Designing a nanobody against a bacterial DUF2283 domain-containing protein

Target, a DUF2283 domain-containing protein: MMKVRYNREADIATLELNSKKIDHAQEAQNIIIHFSKDDEPVLLEILNASEFLTGITKATIRSTKEKAVKL

Starting nanobody binder, numbered sequentially along the chain: QVQLVETGGGLVQAGGSLRLSCAASGNISSIGVVGWFRQAPGKQRELVAAISSEGYTAYADSVKGRFTISRDNTKGSVYLQMNSLKPEDTAVYYCAALRNGYFSAPYDYWGRGTQVTVSS

A model of the two together, with the target as the first chain:
């Protein structure tokens, strides 16, 4: 089961994808992806999460008829 | 078994610069992340900047473009260059470290802190 947490001190949201041991990481913009030794994604960190979430909320509020957003 | 000592704090006028240093000693070979936190009176402690052993960094939005974190893995020292300081940056700054982890994990080792005061 994927777990989502928020660290208020750091303003980082964390998505735990599984319980494997973290070995290395890769950065993509404001996201750090942590991988197992076998290169399987284990955990994602979304940096400056409050700014990211605020941006999504403003976009959603402005579009009263907006259709579902594709990822 | 890891000890952290902060230096470089002090009083500076707004617009000025300070460089904080965090010296680590003890069993430092597996320190994976070092971060700088700050706490002003009556406020919650917040992450200012962090750096991983791989060189990735995280910054609070309030300090992006003004502060730069850097790391000397050989000596276990981490530095925070603080430019364009504002009175709002006034706080006790703490160096913290953790082994094998990620930026938002609980930090295992903490220094005693150094005061930074920015006068208007």

All structures and outcomes here are computed predictions, judged at the binding interface rather than measured.

Round 1. Q: The binder takes V to I at position 33, E to S at 54 and Y to I at 102. V33 has no steady target contact, E54 hydrogen-bonds to the backbone of target A25, and Y102 in CDR3 rests against target I22, H34, L43 and E45. What outcome would you anticipate?
A: A predicted decline, so the starting sequence remains the working design. The variant cannot be placed reliably on the target, which leaves the cause open.

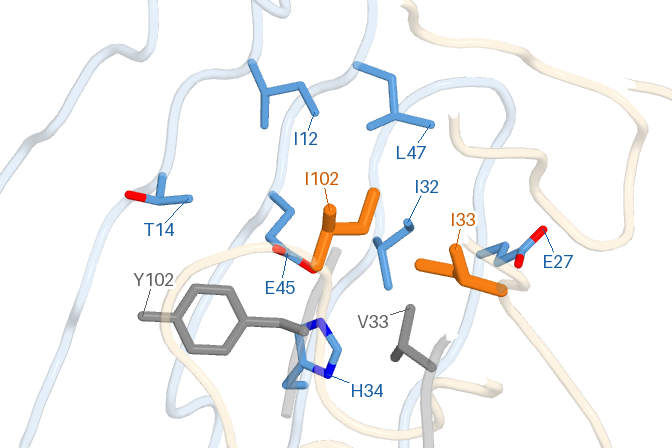
Y to I at 102 and V to I at 33 with target I32, H34 and E45; old side chains are gray, new ones orange and target residues blue. Here and below, any dashes link polar atoms that lie close in one sampled model; the text counts only contacts that most of the models share.

Round 2. Q: The replacements are Y to D at position 59 and F to V at 103. The backbone of Y59 hydrogen-bonds to target N48, while F103 touches target I32 and bonds through its backbone to target E45. If your budget covers only improved binders, does this one qualify?
A: It doesn't; predicted binding goes down. No dependable complex emerges, but valine may be too short to cover target I32 as the ring does.

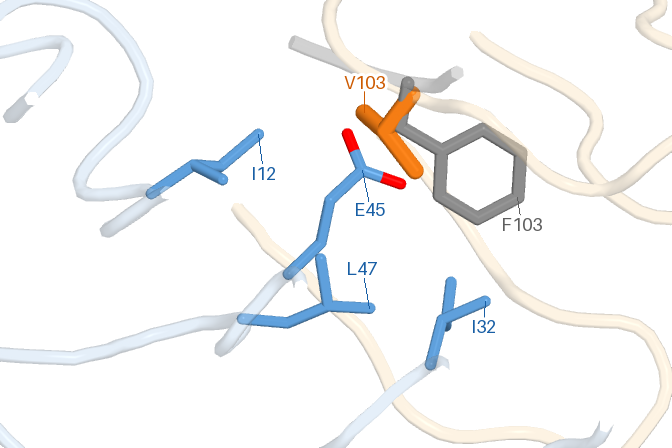
F to V at 103, with target I12, I32, E45 and L47.

Round 3. Q: The same sites, facing target N48 and target I32 and E45 respectively, take Y to W at position 59 and F to Y at 103. What does this do to the interaction?
A: It loosens the modelled interaction, and the pose is uncertain. Keeping both residues aromatic is not enough; the added hydroxyl at 103 may sit poorly against a nonpolar patch.

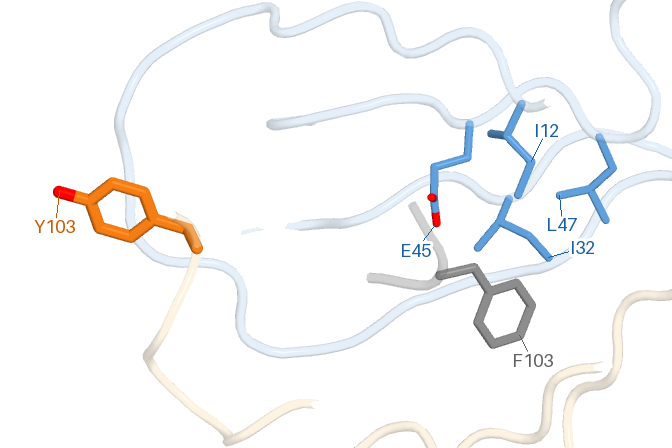
F to Y at 103, overlaid on the earlier design's pose, with target I32 and L47.

Round 4. Q: Y56 in CDR2 lies along target A25, Q26 and E27, and Y102 covers the patch around target H34. What would you expect from Y to V at position 56 with Y to S at 102?
A: Expect weaker binding. Removing large side chains from two loops at once may cost too much contact surface, though no reliable structure supports that reading.

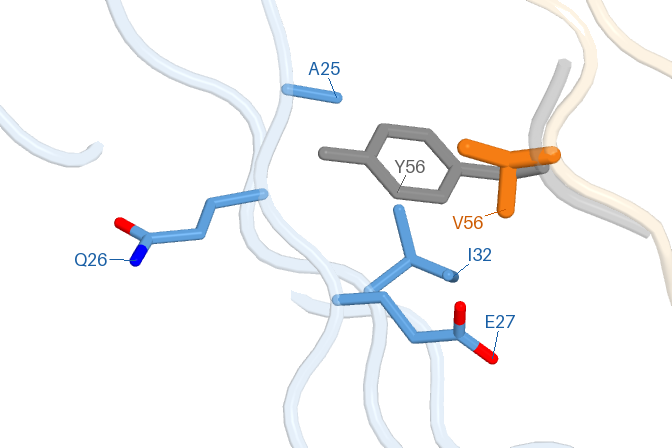
Y to V at 56, overlaid on the earlier design's pose, with target A25, Q26 and E27.

Round 5. Q: CDR3 takes G to S at position 101, Y to S at 102 and S to Y at 104. G101 grazes target H34, which Y102 also touches. S104 nestles against target N7 and I12, hydrogen-bonding to target N7 and E45 by its backbone and to T14 and E45 by its hydroxyl. Is binding preserved?
A: No, it is predicted to fall, with no clear pose. A tyrosine plausibly cannot fit where the small serine makes its hydrogen bonds.

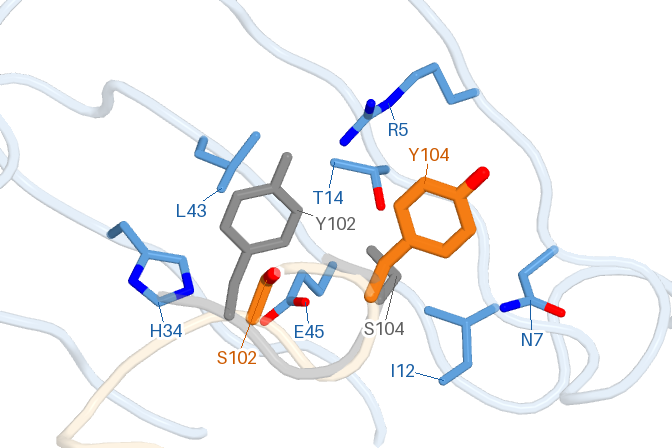
S to Y at 104 and Y to S at 102, with target N7, T14, H34 and E45.

Round 6. Q: E54 bonds to the backbone of target A25, and the S104 hydroxyl to target T14 and E45. If you try E to Q at position 54 and S to D at 104, what do you anticipate?
A: A decline in computed binding. The new contacts are unresolved, but aspartate would bring a negative charge close to target E45, so repulsion is a reasonable suspect.

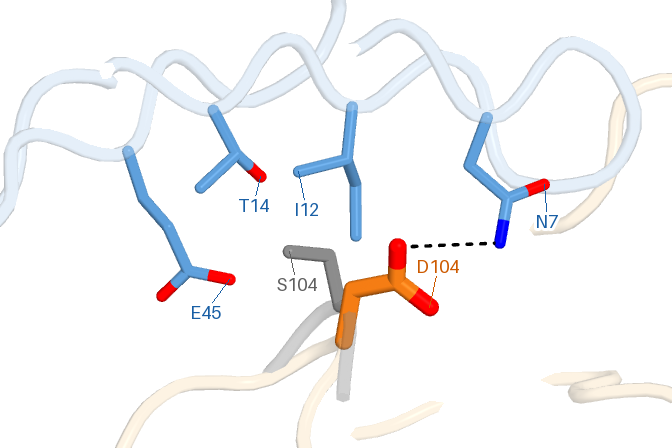
S to D at 104, with target N7, I12, T14 and E45.

Round 7. Q: Y to M at position 102 and F to Y at 103 alter the neighbouring rings that meet target H34 and I32, respectively. Does this variant earn a place in a budget reserved for improvements?
A: It doesn't; predicted binding drops and no trustworthy pose is found. Tyrosine at 103 again accompanies a loss, although the flexible methionine could also contribute.

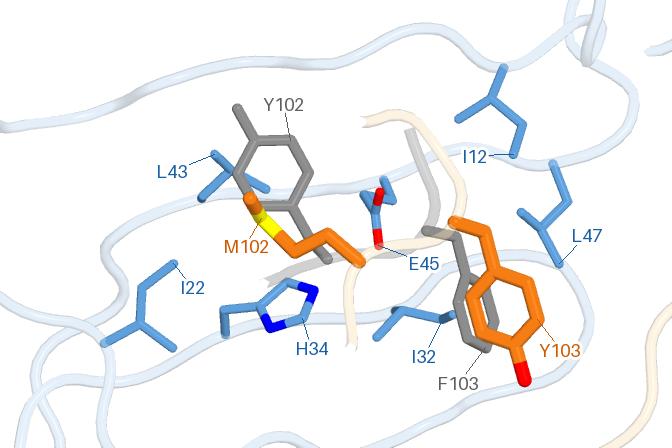
Y to M at 102 and F to Y at 103, with target I22, I32, H34 and E45.

Round 8. Q: Y59 bonds to target N48, Y102 leans on the target's H34 patch, and F103 on target I32. Say what Y to F at position 59, Y to Q at 102 and F to W at 103 do to the interaction.
A: They are predicted to loosen it. Tryptophan may be too bulky for the phenylalanine site, but the binder's placement is too doubtful to confirm this.

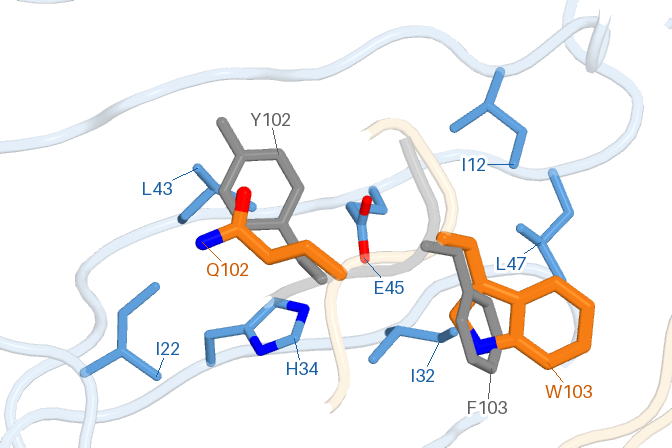
Y to Q at 102 and F to W at 103, with target I32, H34, L43 and E45.

Round 9. Q: Y102 spans target I22, H34, L43 and E45, and S104 sits among target N7, I12, T14 and E45. What would you expect from Y to W at position 102 and S to L at 104?
A: Weaker binding is expected, and the working design is still the starting one. The geometry is unsettled, but leucine adds bulk and lacks serine's hydroxyl, which probably suits this polar site badly.

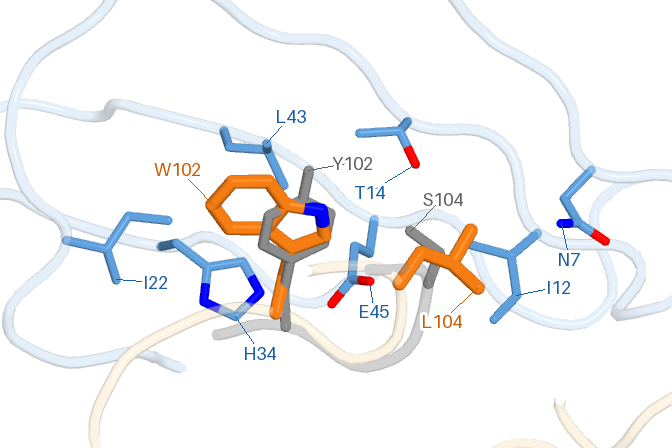
Y to W at 102 and S to L at 104, with target N7, T14, H34 and E45.

Round 10. Q: The binder takes Y to R at position 56, A to H at 58 and Y to V at 102. Y56 lies along target A25 to E27, A58 touches target L47, and Y102 covers the target's H34 patch. Is binding preserved?
A: Preserved and improved in the prediction, so this becomes the working design. R56 forms a salt bridge with target E27, bonds to the backbone of target A25 and reaches target I32. H58 still meets target L47, V102 keeps only target E45, and S104 stops packing against target N7. Pairing arginine with an acidic residue may help, though no replacement is isolated. Evidently position 102 can do without a ring.

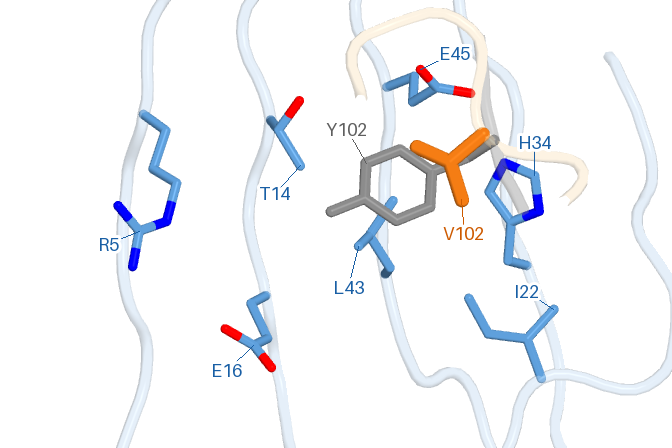
Y to V at 102, with target I22, H34, L43 and E45.

Round 11. Q: V102 touches target E45, F103 target I32 and S104 target I12, and the backbones of the latter two bond to target E45. What would you anticipate from V to P at position 102, F to Y at 103 and S to R at 104?
A: A large predicted decline, with no credible pose. Proline may distort this hydrogen-bonded stretch, and arginine may overfill the serine site despite the acidic target residue nearby.

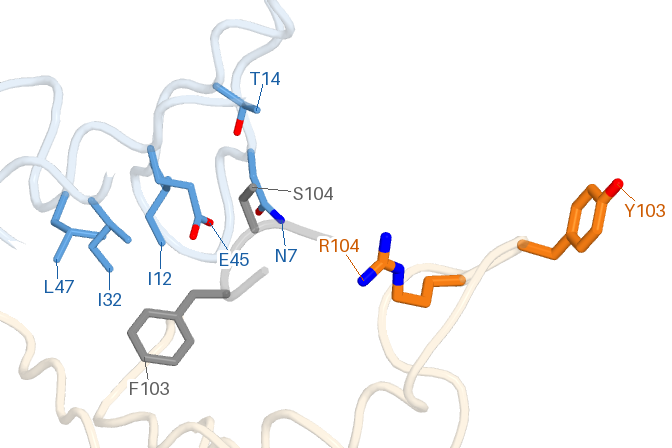
S to R at 104 and F to Y at 103, overlaid on the earlier design's pose, with target N7, I32 and E45.

Round 12. Q: R56 pairs with target E27, Y59 bonds to target N48, and V102 touches target E45. With funds only for better binders, would you order R to S at position 56, Y to L at 59 and V to T at 102?
A: No; computed binding falls steeply. The contacts cannot be read with confidence, but serine lacks the reach and charge of arginine, which may explain part of the loss.

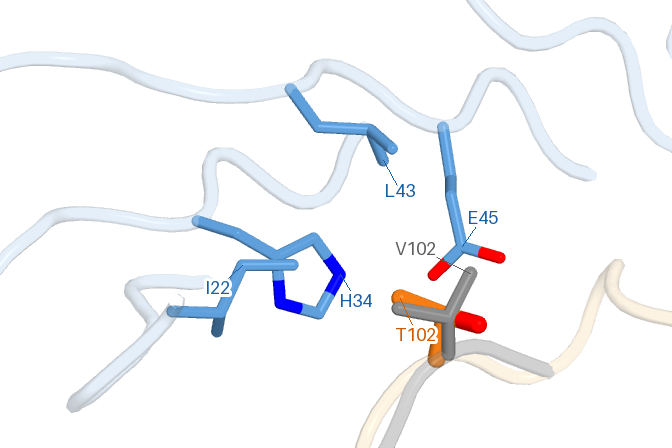
V to T at 102, with target I22, H34, L43 and E45.

Round 13. Q: R56 has its salt bridge to target E27, and G101 just brushes target H34 and E45. Say what R to E at position 56 and G to Y at 101 do to the interaction.
A: They loosen it greatly in the model, leaving no reliable pose. Glutamate could repel target E27, and tyrosine could crowd a spot where glycine already approaches the target.

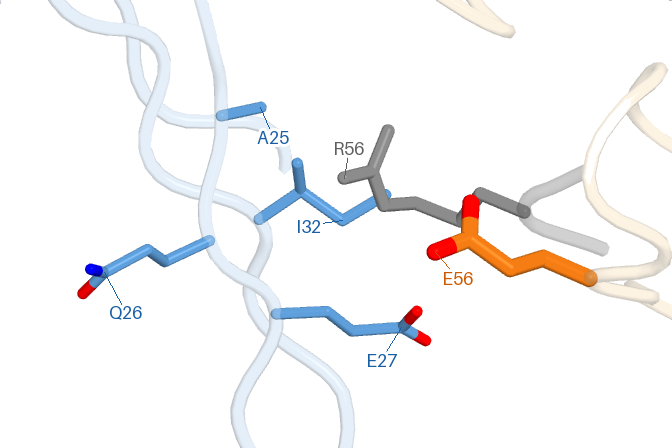
R to E at 56, with target A25, Q26, E27 and I32.

Round 14. Q: R56 engages target A25, E27 and I32, V102 meets target E45, and F103 meets target I32 and E45. What would you expect from R to I at position 56, V to F at 102 and F to L at 103?
A: Expect weaker binding. I56 keeps the packing but loses the salt bridge and hydrogen bond, while binder E54 picks up a bond to target A25. F102 covers target I22, H34, L43 and E45, and L103 retains the partners of F103. The broader packing at 102 apparently fails to offset the lost polar contacts or the smaller side chain at 103.

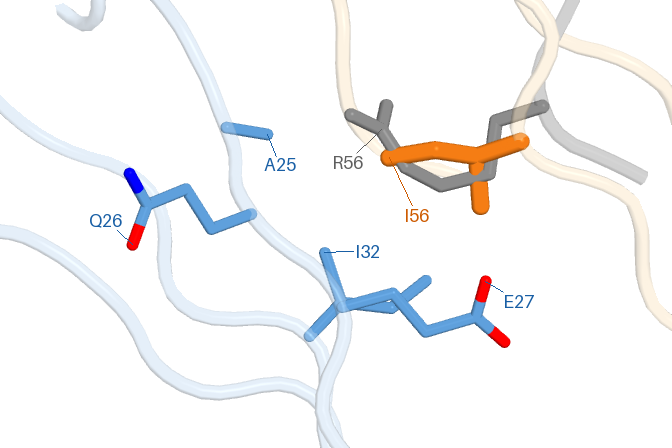
R to I at 56, with target A25, Q26, E27 and I32.

Round 15. Q: The replacements are R to K at position 56, Y to W at 59 and G to F at 101. The old residues meet target E27, N48 and, lightly, H34, respectively. Is binding preserved?
A: No, it is predicted to be far weaker, and the binder's position is uncertain. Keeping a positive charge at 56 does not suffice here; either new ring might disturb the fit.

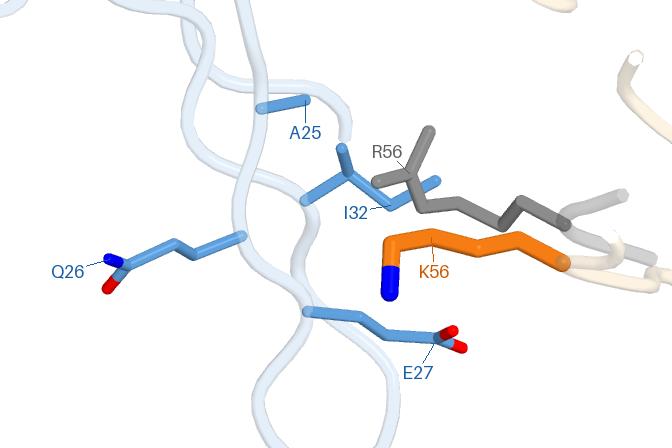
R to K at 56, with target A25, Q26, E27 and I32.

Round 16. Q: Y59 bonds to target N48 through its backbone, and L98 in CDR3 has no lasting target contact. If you try Y to K at position 59 and L to G at 98, what do you anticipate?
A: A predicted improvement, and both replacements join the working design. K59 keeps the backbone bond and G98 stays out of steady contact. R56 loses its salt bridge and its packing against target E27 and I32, so those appear dispensable. The contacts do not explain the gain.

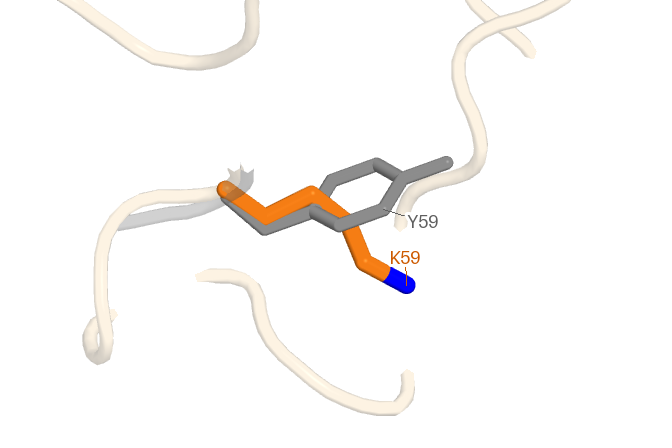
Y to K at 59, with no target residue close enough to draw.

Round 17. Q: H58 rests on target L47, and V102 now touches target H34 and E45. H to A at position 58 and V to Y at 102 restore the starting residues. Does this qualify for an improvements-only budget?
A: It doesn't; modelled binding goes down, and the working design stands. A58 still touches target L47, Y102 adds target I22 and L43, and S104 regains a bond to target T14. However, K59 loses its bond to target N48, and binder Q44 parts from target R8. The larger ring may shift the binder, gaining local contact at a cost elsewhere, though losing histidine could also matter.

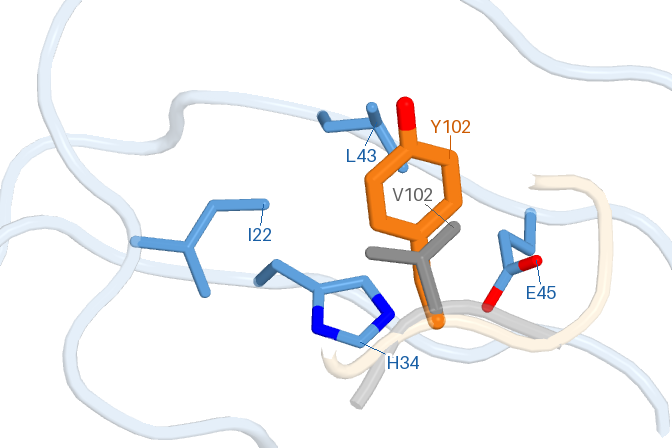
V to Y at 102, with target I22, H34, L43 and E45.

Round 18. Q: Neither G32 in CDR1 nor A105 in CDR3 touches the target consistently. Say what G to K at position 32 and A to G at 105 do to the interaction.
A: They tighten the predicted interaction and are carried forward. Neither new residue makes steady contact, but V102 gains target L43, and the S104 hydroxyl switches from target E45 to N7. The effect seems indirect, perhaps because glycine lets CDR3 settle differently.

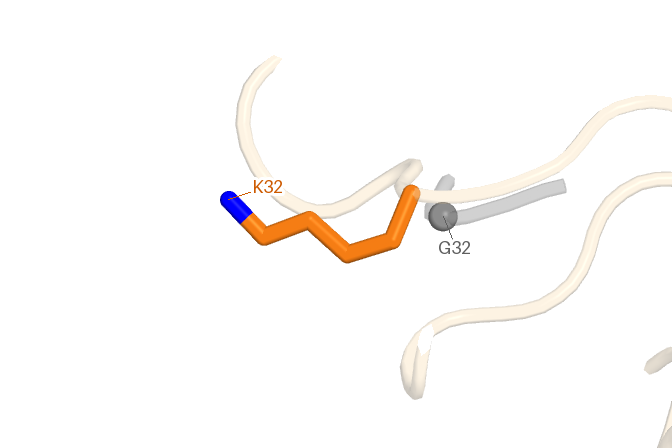
G to K at 32, with no target residue close enough to draw.

The round 18 design is the best overall, with a confidently modelled interface and far better predicted binding than the start: QVQLVETGGGLVQAGGSLRLSCAASGNISSIKVVGWFRQAPGKQRELVAAISSEGRTHKADSVKGRFTISRDNTKGSVYLQMNSLKPEDTAVYYCAAGRNGVFSGPYDYWGRGTQVTVSS

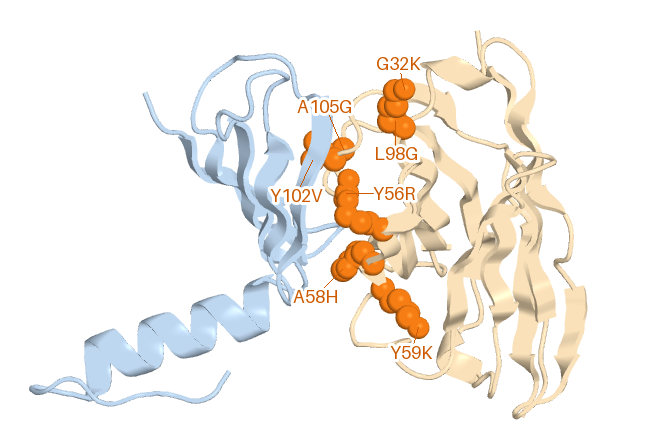
The whole final complex, with the target pale blue, the binder pale orange and side chains that differ from the start as orange spheres.

The predictions favor a binder anchored by CDR3 positions 102 to 104. They suggest a compact valine at 102 against target H34, L43 and E45, phenylalanine at 103 on nonpolar target I32 and L47, and a small, hydrogen-bonding serine at 104 beside target N7 and I12. Backbone bonds to target N7 and E45 hold this stretch, so loop shape probably matters too; glycines at 98 and 105 both accompany gains.

In CDR2, the favored set is arginine at 56, although its salt bridge does not persist, histidine at 58 against target L47, and lysine at 59 with its backbone bonded to target N48. The unchanged framework completes the interface: binder R45 pairs with target E9, binder L47 meets target E9 and A10, and binder D61 bonds to target N48.

The predictions disfavor variants with bulky or charged residues at 104, rings at 101, an acid at 56 or any tested replacement of F103, and broader packing at 102 is no guarantee of a gain. Because every round combines replacements, these preferences are inferences from combinations.